# Tuning a minibinder against a NIPSNAP domain-containing protein

The target, from a Bacteroidota NIPSNAP domain-containing protein: MFIERNVFYLKFGASRAAIQLWKDYLSAAHEFDDQIQARLLTDLSGTGYVLVLELTYPTYAELEPSRCRLTQLPSWREFYQKFIPLCERSERTLYKTEVAY

The starting design, a 92-residue minibinder: GLSRAERRLYRMFLRTVEFLKREFADDPEMRELIDLAARLFSFPNDFFLYDFLTDLLRGSDSPEARRLLRENRAVFRDFQRDLARRLARRLQ

Predicted starting complex, target first:
């Protein structure tokens, strides 16, 4: 099992708007395709203004198809267009799950 | 360091940004958005941003936009194959 972790470093004061945009989009995407496995996280402590989107893939062969599933809705462009101005930078890291309990 | 496939994807991203800046020259809000996207792409494997930019290409009637879209698809496909091979080797 693989986890794609997207870390978005948000502009000062942008967390509430960014969270709401992603919650609304992920809700719509999940209703369209319930195979999407996503977690949206915020920093509880630390520097502040960090938003994390984790996507889970059953195999590494699902890398391209699973990303297409998240971005397939007609509303993707309008959503991401609103999200981009809230960000200062982002990181993407792919993890292999070695064990889970 | 970036792999060869990653460098090709980054160069293709830059070409796409330059075209979109010209395509939206008369739209200040969209120009600002494209400039923000270029700044955010300091991490060249941001696939969500890449999908957003290629969606903008699909909205253009320009022959150059169609050519860029075909080239982006080819470069992105090669990058994904390279990534899949590297990940498969790590699993061995």
């Amino acid at each position: 099992m693989f986890i794609e972790r997207n870390v978005f470093y948000l502009k000062f004061g942008a967390s509430r708007a960014a969270i709401q945009l992603w919650k609304d989009y992920l809700s719509a995407a999940h209703e369209f395709d319930d195979q999407i496995q996503a977690r949206l996280l915020t920093d509880l402590s630390g520097t502040g203004y960090v938003l994390v989107l984790e996507l889970t893939y059953p195999t590494y062969a699902e890398l391209e198809p699973s990303r297409c599933r998240l971005t397939q809705l007609p509303s993707w462009r309008e959503f991401y267009q609103k999200f981009i101005p809230l960000c200062e930078r982002s990181e993407r890291t792919l993890y292999k799950t070695e064990v889970a309990y | 360091g970036l792999s060869r496939a990653e460098r090709r994807l980054y160069r293709m991203f830059l070409r796409t940004v330059e075209f979109l800046k010209r395509e939206f020259a008369d739209d200040p809000e969209m120009r600002e958005l494209i400039d923000l996207a270029a700044r955010l792409f300091s991490f060249p494997n941001d696939f969500f941003l890449y999908d957003f930019l290629t969606d903008l290409l699909r909205g253009s009637d320009s022959p150059e936009a169609r050519r860029l879209l075909r080239e982006n698809r080819a470069v992105f496909r090669d990058f994904q194959r390279d990534l899949a091979r590297r990940l498969a080797r790590r699993l061995q």

The site combines target helices, bearing Tyr60, Arg67, Trp76, Arg77, Tyr80 and Ile84, with strands bearing Phe8, Arg89, Arg92 and Lys96. The binder meets it with helices 2, 3 and 4. All structures and binding effects here are model predictions, not experimental findings.

Each step mutates the template, meaning the best binder so far, and is compared with it.

## Step 1: Phe48Leu, Phe52Leu, Gln80Glu

On binder helix 3, Phe48 nestles among target residues including Leu53, Leu70, Trp76 and Tyr80, while Phe52 touches Arg77, Tyr80, Gln81 and Ile84. On helix 4, Gln80 meets target Glu64.

Given these mutations, the binder is predicted to bind worse. No reliable pose emerges. Smaller side chains may underfill the site, and Glu80 may repel target Glu64.

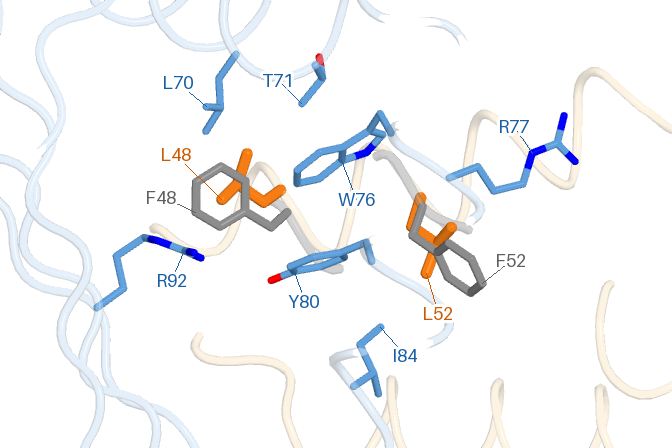
Phe48Leu and Phe52Leu near target Trp76, Tyr80 and Ile84, with old side chains gray, new ones orange and target residues blue. The close-ups each come from a single predicted structure, whose polar contacts are dashed; the text follows the consensus of the predictions, so the two can differ.

## Step 2: Leu40Ile, Phe48Arg, Phe52Leu

The same phenylalanines change, along with helix 2's Leu40, which lies against target Cys87, Glu88 and Arg89.

This variant, modelled with the target, is seemingly a weaker binder. Its placement is uncertain, and burying arginine in a largely hydrophobic pocket is probably costly.

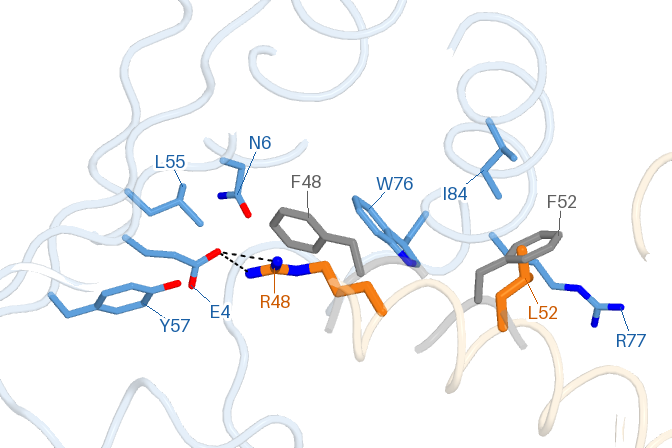
Phe48Arg and Phe52Leu near target Asn6, Leu55, Trp76 and Ile84.

## Step 3: Met30Arg, Phe52Leu, Phe76Tyr

Binder Phe48 stays while Phe52 changes. Met30 grazes target Gln81, and Phe76 rests on target Arg67.

The predicted effect on binding is negative, again without a dependable pose. Phe52Leu is common to all the steps so far, making it a suspect, though never tested alone.

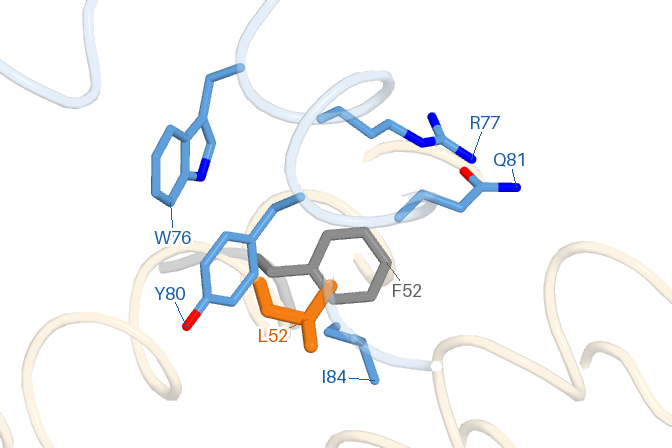
Phe52Leu, laid onto the template's pose, beside target Arg77, Tyr80, Gln81 and Ile84.

## Step 4: Leu36Val, Arg39Met, Phe52His

Binder Leu36 covers target Ile84 and Pro85, Arg39 has no stable partner, and Phe52 spans target Arg77 to Ile84.

With these mutations, the binder is expected to bind less well. The model cannot place it convincingly. Histidine keeps a ring but may be too small and polar here.

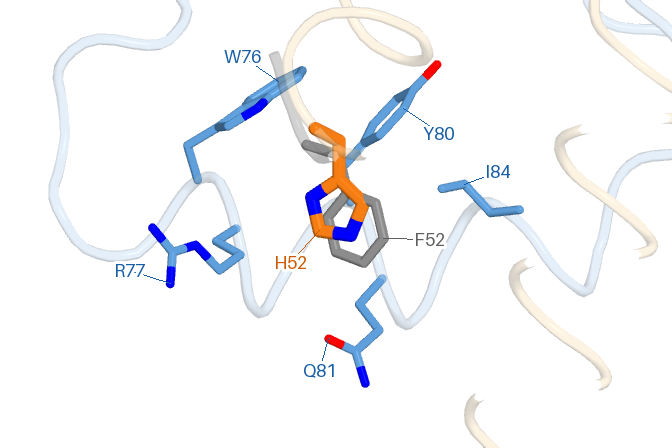
Phe52His beside target Arg77, Tyr80, Gln81 and Ile84.

## Step 5: Leu33Thr, Leu40Met, Phe76Lys

Binder Leu33 touches target Gln81, Ile84 and Pro85. Leu40 lies along target Cys87 to Arg89, and Phe76 against target Arg67.

The modelled variant appears to be a stronger binder and becomes the template. Thr33 retains target Ile84, Met40 retains Cys87 and Arg89, and binder Asn45 gains a hydrogen bond to the target's Arg92 backbone. Flexible methionine may fit the strand better, but Lys76 sits near the like-charged target Arg67, and the contacts do not clearly explain the gain.

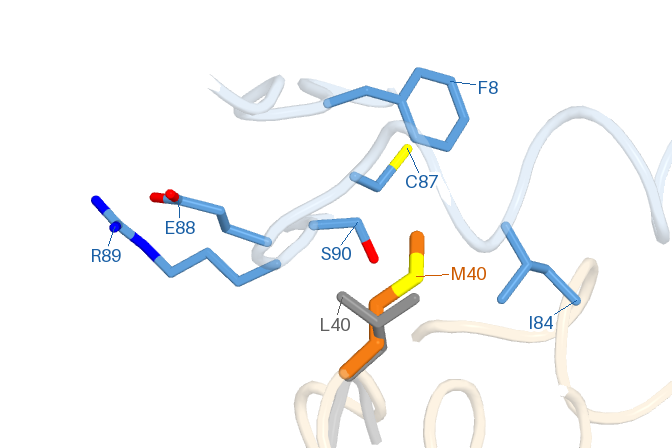
Leu40Met near target Phe8, Cys87, Arg89 and Ser90.

## Step 6: Gly59Glu, Leu83Glu, Leu91Glu

Gly59, on binder helix 3, hardly reaches target Arg77. On helix 4, Leu83 touches target Tyr60, and Leu91 touches target Phe2 and Lys96.

The computed effect is positive, and this variant becomes the template. Glu59, Glu83 and Glu91 form salt bridges with target Arg77, Arg92 and Lys96, respectively. Glu83 also hydrogen-bonds to target Tyr60 and contacts Leu94. Matching these positive charges plausibly outweighs losing binder Asp51's bridge to target Arg67.

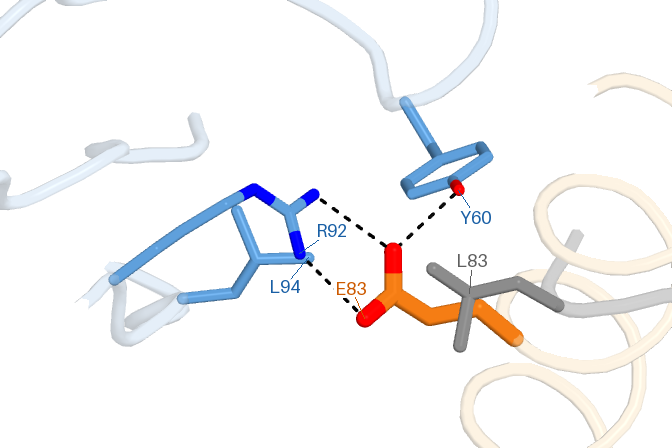
Leu83Glu among target Tyr60, Arg92 and Leu94.

## Step 7: Phe47Tyr, Glu83Gln, Leu87Pro

Binder Phe47 lies against target Arg67 and Arg92, Glu83 links target Tyr60 and Arg92, and Leu87 touches Tyr60.

If given these mutations, the binder is predicted to bind far worse. Tyr47 keeps both arginine contacts, but neutral Gln83 loses the salt bridge. Pro87 still touches target Tyr60 yet probably strains helix 4, since proline cannot donate a backbone hydrogen bond.

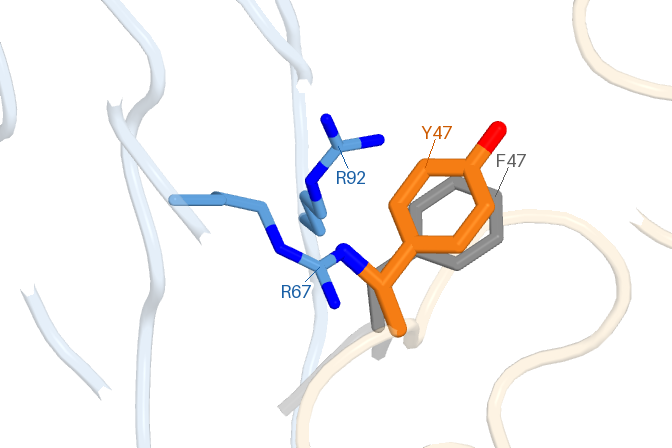
Phe47Tyr beside target Arg67 and Arg92.

## Step 8: Phe52Tyr, Glu83Leu, Ala84Gly

Binder Phe52 covers the target helix around Tyr80. Glu83 pairs with target Arg92, and both it and Ala84 touch target Tyr60.

In the modelled complex, this variant looks like a weaker binder. Tyr52 adds a hydrogen bond to target Gln81, but Leu83 gives up the polar links and Gly84 scarcely reaches target Tyr60. Those losses may outweigh the new bond.

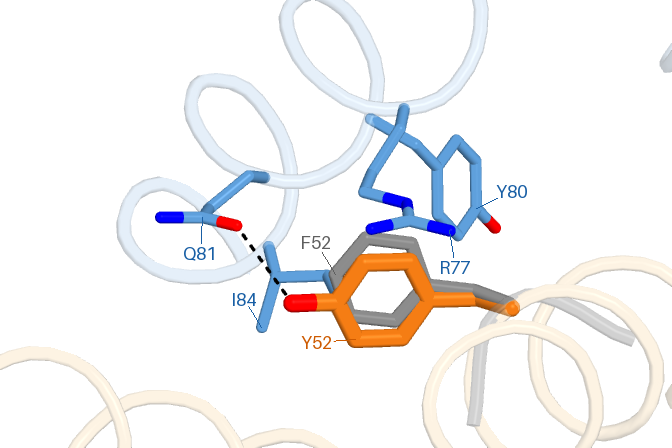
Phe52Tyr against target Arg77, Tyr80, Gln81 and Ile84.

## Step 9: Phe24Tyr, Asn45Leu, Phe47Leu

Binder Phe24 has no lasting target contact. Asn45, in a loop, touches target Glu91 and pairs backbones with Arg92, while Phe47 meets target Arg67 and Arg92.

The predicted effect is neutral, so the template stays. Tyr24 and Leu45 barely engage the target, but binder Pro44 takes over the backbone bond and Leu47 keeps both arginine contacts. The interface appears to compensate.

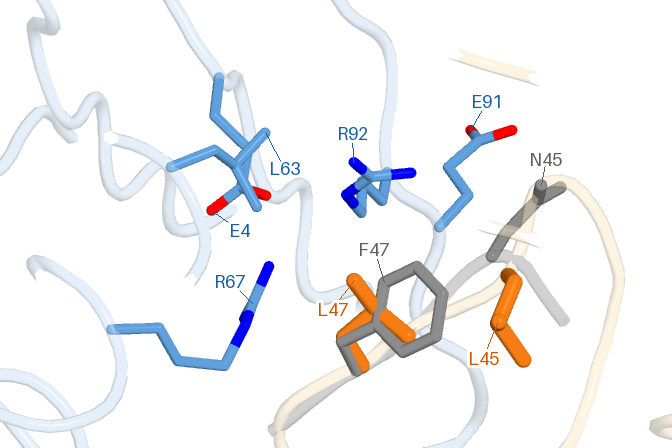
Phe47Leu and Asn45Leu near target Arg67, Glu91 and Arg92.

## Step 10: Asn45Met, Gln80Leu, Leu87Ile

Binder Asn45 bonds to the target's Arg92 backbone, Gln80 hydrogen-bonds to target Tyr60 and Glu64, and Leu87 rests on Tyr60.

With these mutations, the binder is predicted to bind better, and the variant becomes the template. Leu80 loses the bond to target Glu64 but still lies against it, and Ile87 adds target Phe2. Met45 only brushes the target, while binder Pro44 and Asp46 bond to target Arg92 and Tyr80, respectively. Better helix 4 packing and a resettled loop may both contribute.

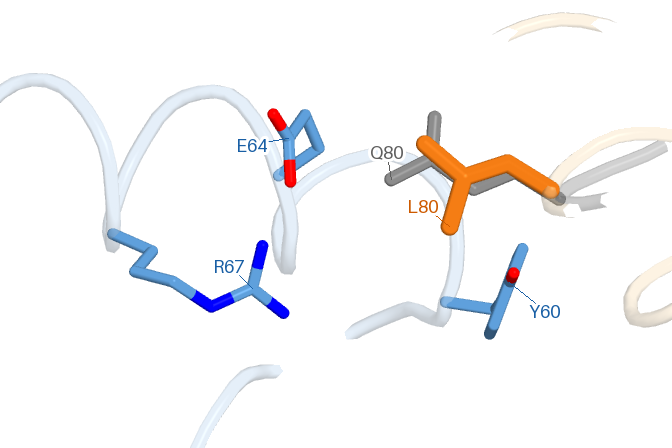
Gln80Leu near target Tyr60, Glu64 and Arg67.

## Step 11: Leu36Asp, Met40Ile, Glu59Gly

Binder Leu36 touches target Pro85, Met40 reaches target Phe8, Cys87 and Arg89, and Glu59 pairs with target Arg77.

The modelled variant seems no different as a binder and is not kept. Asp36 makes little contact, Ile40 trades target Phe8 for Glu88, and Gly59 loses the salt bridge. That bridge may be dispensable, or offset by new hydrogen bonds from binder Arg39 and Asp55.

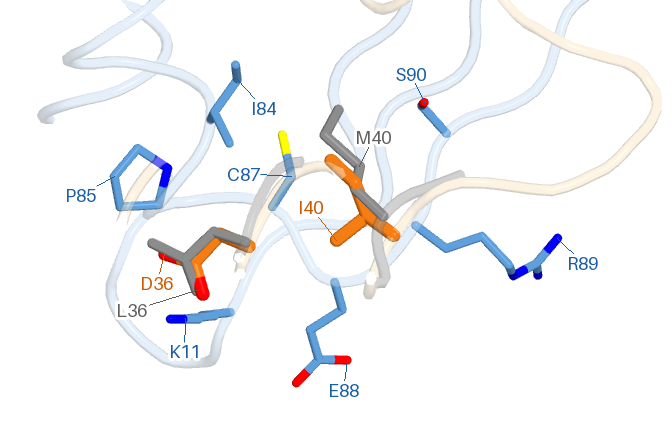
Met40Ile and Leu36Asp near target Ile84, Pro85, Cys87 and Arg89.

## Step 12: Glu59Phe, Ile87Lys, Glu91Gln

Binder Glu59 and Glu91 pair with target Arg77 and Lys96, respectively, while Ile87 touches target Phe2 and Tyr60.

The predicted effect is strongly negative. The pose shifts, with Phe59 settling against target Thr71, Trp76 and Arg77, while Lys87 and Gln91 hold nothing steadily. Helix 4 has probably lost both a hydrophobic and a charged anchor.

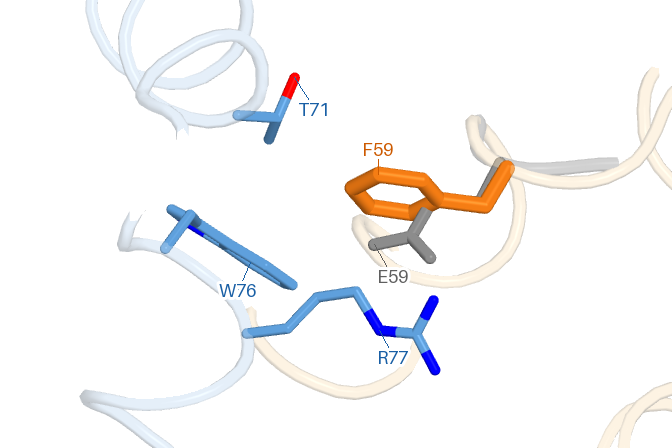
Glu59Phe near target Thr71, Trp76 and Arg77, with the old binder laid onto the new pose.

## Step 13: Arg39Phe, Met40Leu, Leu49Phe

Binder Arg39 skims target Glu88, Met40 reaches target Phe8, and Leu49 sits against target Tyr80 and Ile84.

Given these mutations, the binder is expected to bind much worse. Phe39 remains peripheral, Leu40 loses target Phe8, and Phe49 extends to target Phe8 and Ser90. The hydrogen bonds from binder Pro44 and Asp46 to target Arg92 and Tyr80 disappear, suggesting that the larger ring crowds the loop.

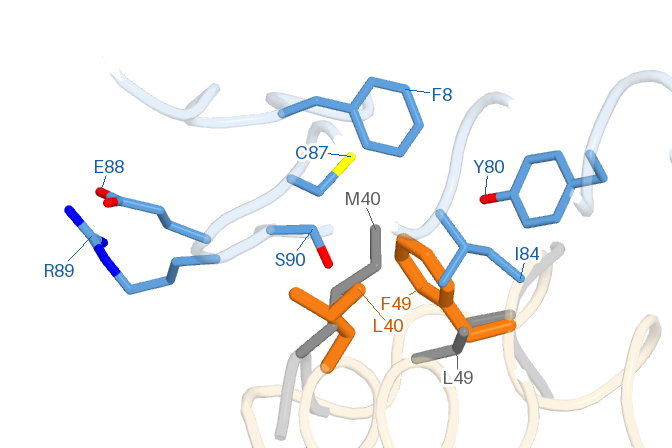
Met40Leu and Leu49Phe near target Phe8, Tyr80, Ile84 and Ser90.

## Step 14: Leu36Ile, Ala37Leu, Glu83Asp

Binder Leu36 and Ala37 touch target Pro85 and Ile84, respectively. Glu83 engages target Tyr60, Arg92 and Leu94.

Modelled with the target, this variant seems a weaker binder. Ile36 and Leu37 both touch target Ile84, while Asp83 keeps only the hydrogen bond to target Tyr60. Aspartate has the same charge as glutamate but is apparently too short to reach target Arg92.

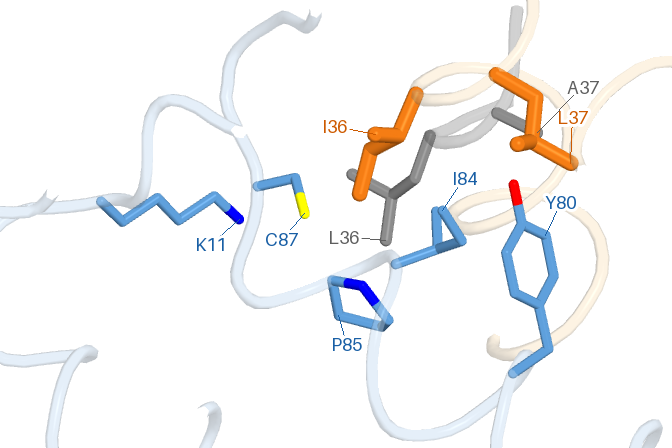
Leu36Ile and Ala37Leu near target Ile84 and Pro85.

## Step 15: Pro44Tyr, Met45Asp, Phe47Tyr

All these binder residues adjoin target Arg92: Pro44 bonds to its backbone, Met45 brushes it, and Phe47 rests on it and on target Arg67.

The computed effect is negative. Tyr47 keeps its partners, but Tyr44 loses the backbone bond and Asp45 forms no salt bridge. Binder Met40 also leaves target Phe8 and Arg89, so proline may have been holding the loop in shape.

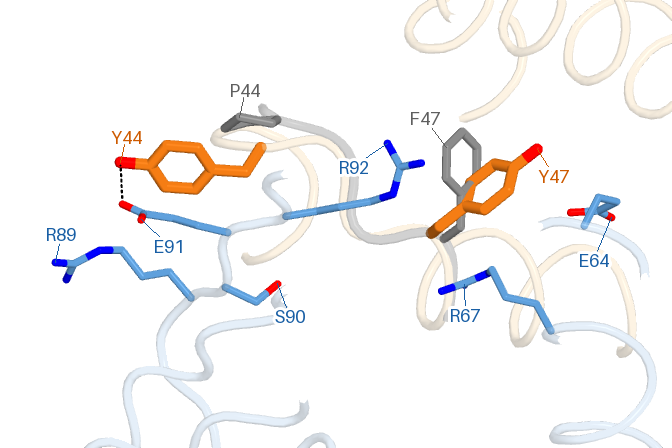
Phe47Tyr and Pro44Tyr near target Arg67, Ser90, Glu91 and Arg92.

## Step 16: Glu29Gln, Phe79Thr, Ile87Leu

Binder Glu29 and Phe79 lightly touch target Gln81 and Arg92, respectively. Ile87 contacts target Phe2 and Tyr60.

With these mutations, the binder is predicted to bind worse. Gln29 stays marginal, Thr79 loses contact, and Leu87 keeps only target Tyr60. These small differences explain little, though threonine, a poor helix former, may unsettle helix 4.

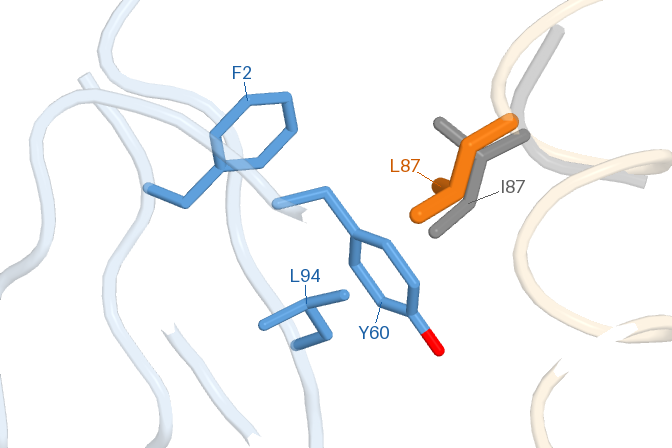
Ile87Leu near target Phe2, Tyr60 and Leu94.

## Step 17: Phe47Leu, Phe52Tyr, Glu83Tyr

Binder Phe47 meets target Arg67 and Arg92, Phe52 covers the target helix around Tyr80, and Glu83 links target Tyr60 and Arg92.

The modelled variant appears to bind more weakly. Leu47 keeps its partners and Tyr52 bonds to target Gln81, but Tyr83 touches only target Leu94. Losing Glu83's links plausibly outweighs new salt bridges from binder Asp51 and Asp55.

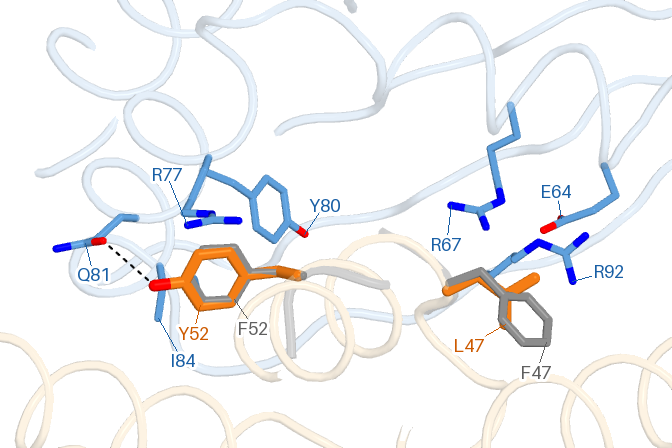
Phe52Tyr and Phe47Leu near target Arg67, Tyr80, Gln81 and Arg92.

## Step 18: Leu2Arg, Leu36Ala, Phe47Leu

Binder Leu2 has no regular target contact, Leu36 touches target Pro85, and Phe47 lies against target Arg67 and Arg92.

The predicted effect is positive, and the variant becomes the template. Arg2 stays off the interface and Ala36 still reaches target Pro85. Leu47 keeps both arginines and adds a backbone hydrogen bond to target Arg67, with which binder Asp51 regains its salt bridge. Leucine may leave that arginine more room, but it also appears in steps 9 and 17, so any benefit depends on the accompanying mutations.

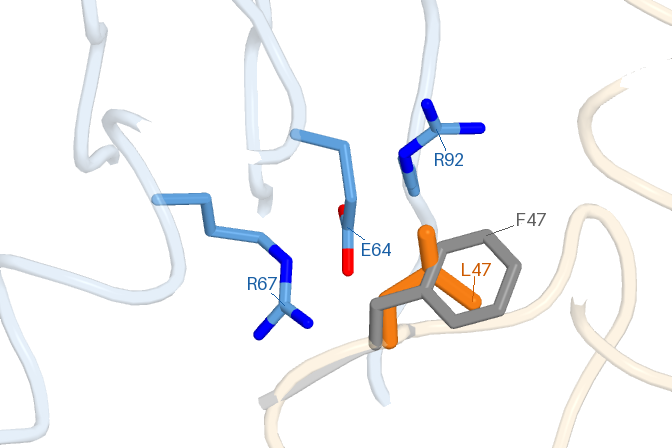
Phe47Leu near target Glu64, Arg67 and Arg92.

## The resulting design

The best design carries the mutations of steps 5, 6, 10 and 18. It is predicted to bind far better than the start, with a confidently modelled interface.

Its sequence: GRSRAERRLYRMFLRTVEFLKREFADDPEMRETIDAAARMFSFPMDLFLYDFLTDLLRESDSPEARRLLRENRAVKRDFLRDEARRIARREQ

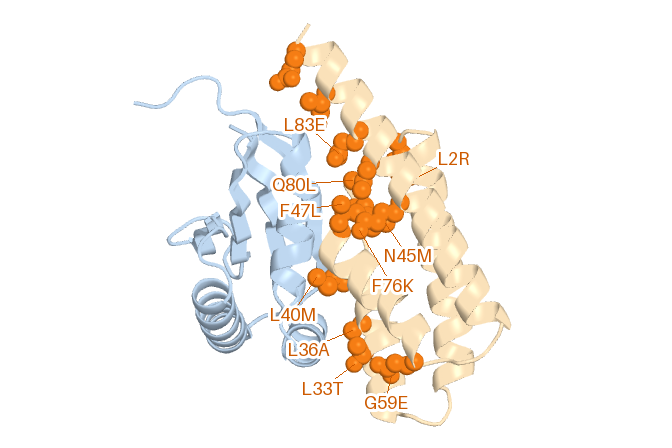
The whole final complex, with the target pale blue, the binder pale orange and side chains that differ from the start as orange spheres.

## What the target wants

Because mutations come in groups, preferences at single positions remain inferences. The predictions favor a core of binder Phe48, in the pocket around target Leu53, Trp76 and Tyr80, and Phe52, against target Tyr80 and Ile84. Every variant replacing either is predicted to bind worse.

Around this core, they favor acidic side chains facing the target's positive charges. The clearest case is binder Glu83, with the charge and length to join target Tyr60 and Arg92. Binder Glu91 suits target Lys96 and Asp51 suits target Arg67, while Glu59's bridge to target Arg77 looks less essential.

The models also favor moderate hydrophobic side chains on the binder, namely Met40, Leu47, Leu49, Leu80 and Ile87, with Pro44 pairing the loop to the target strand. Binder position 36 tolerates a small residue. The predictions argue against arginine at binder position 48, extra bulk at 49, tyrosine at 44 or 47, proline or lysine at 87, and any of the tested replacements for Glu83.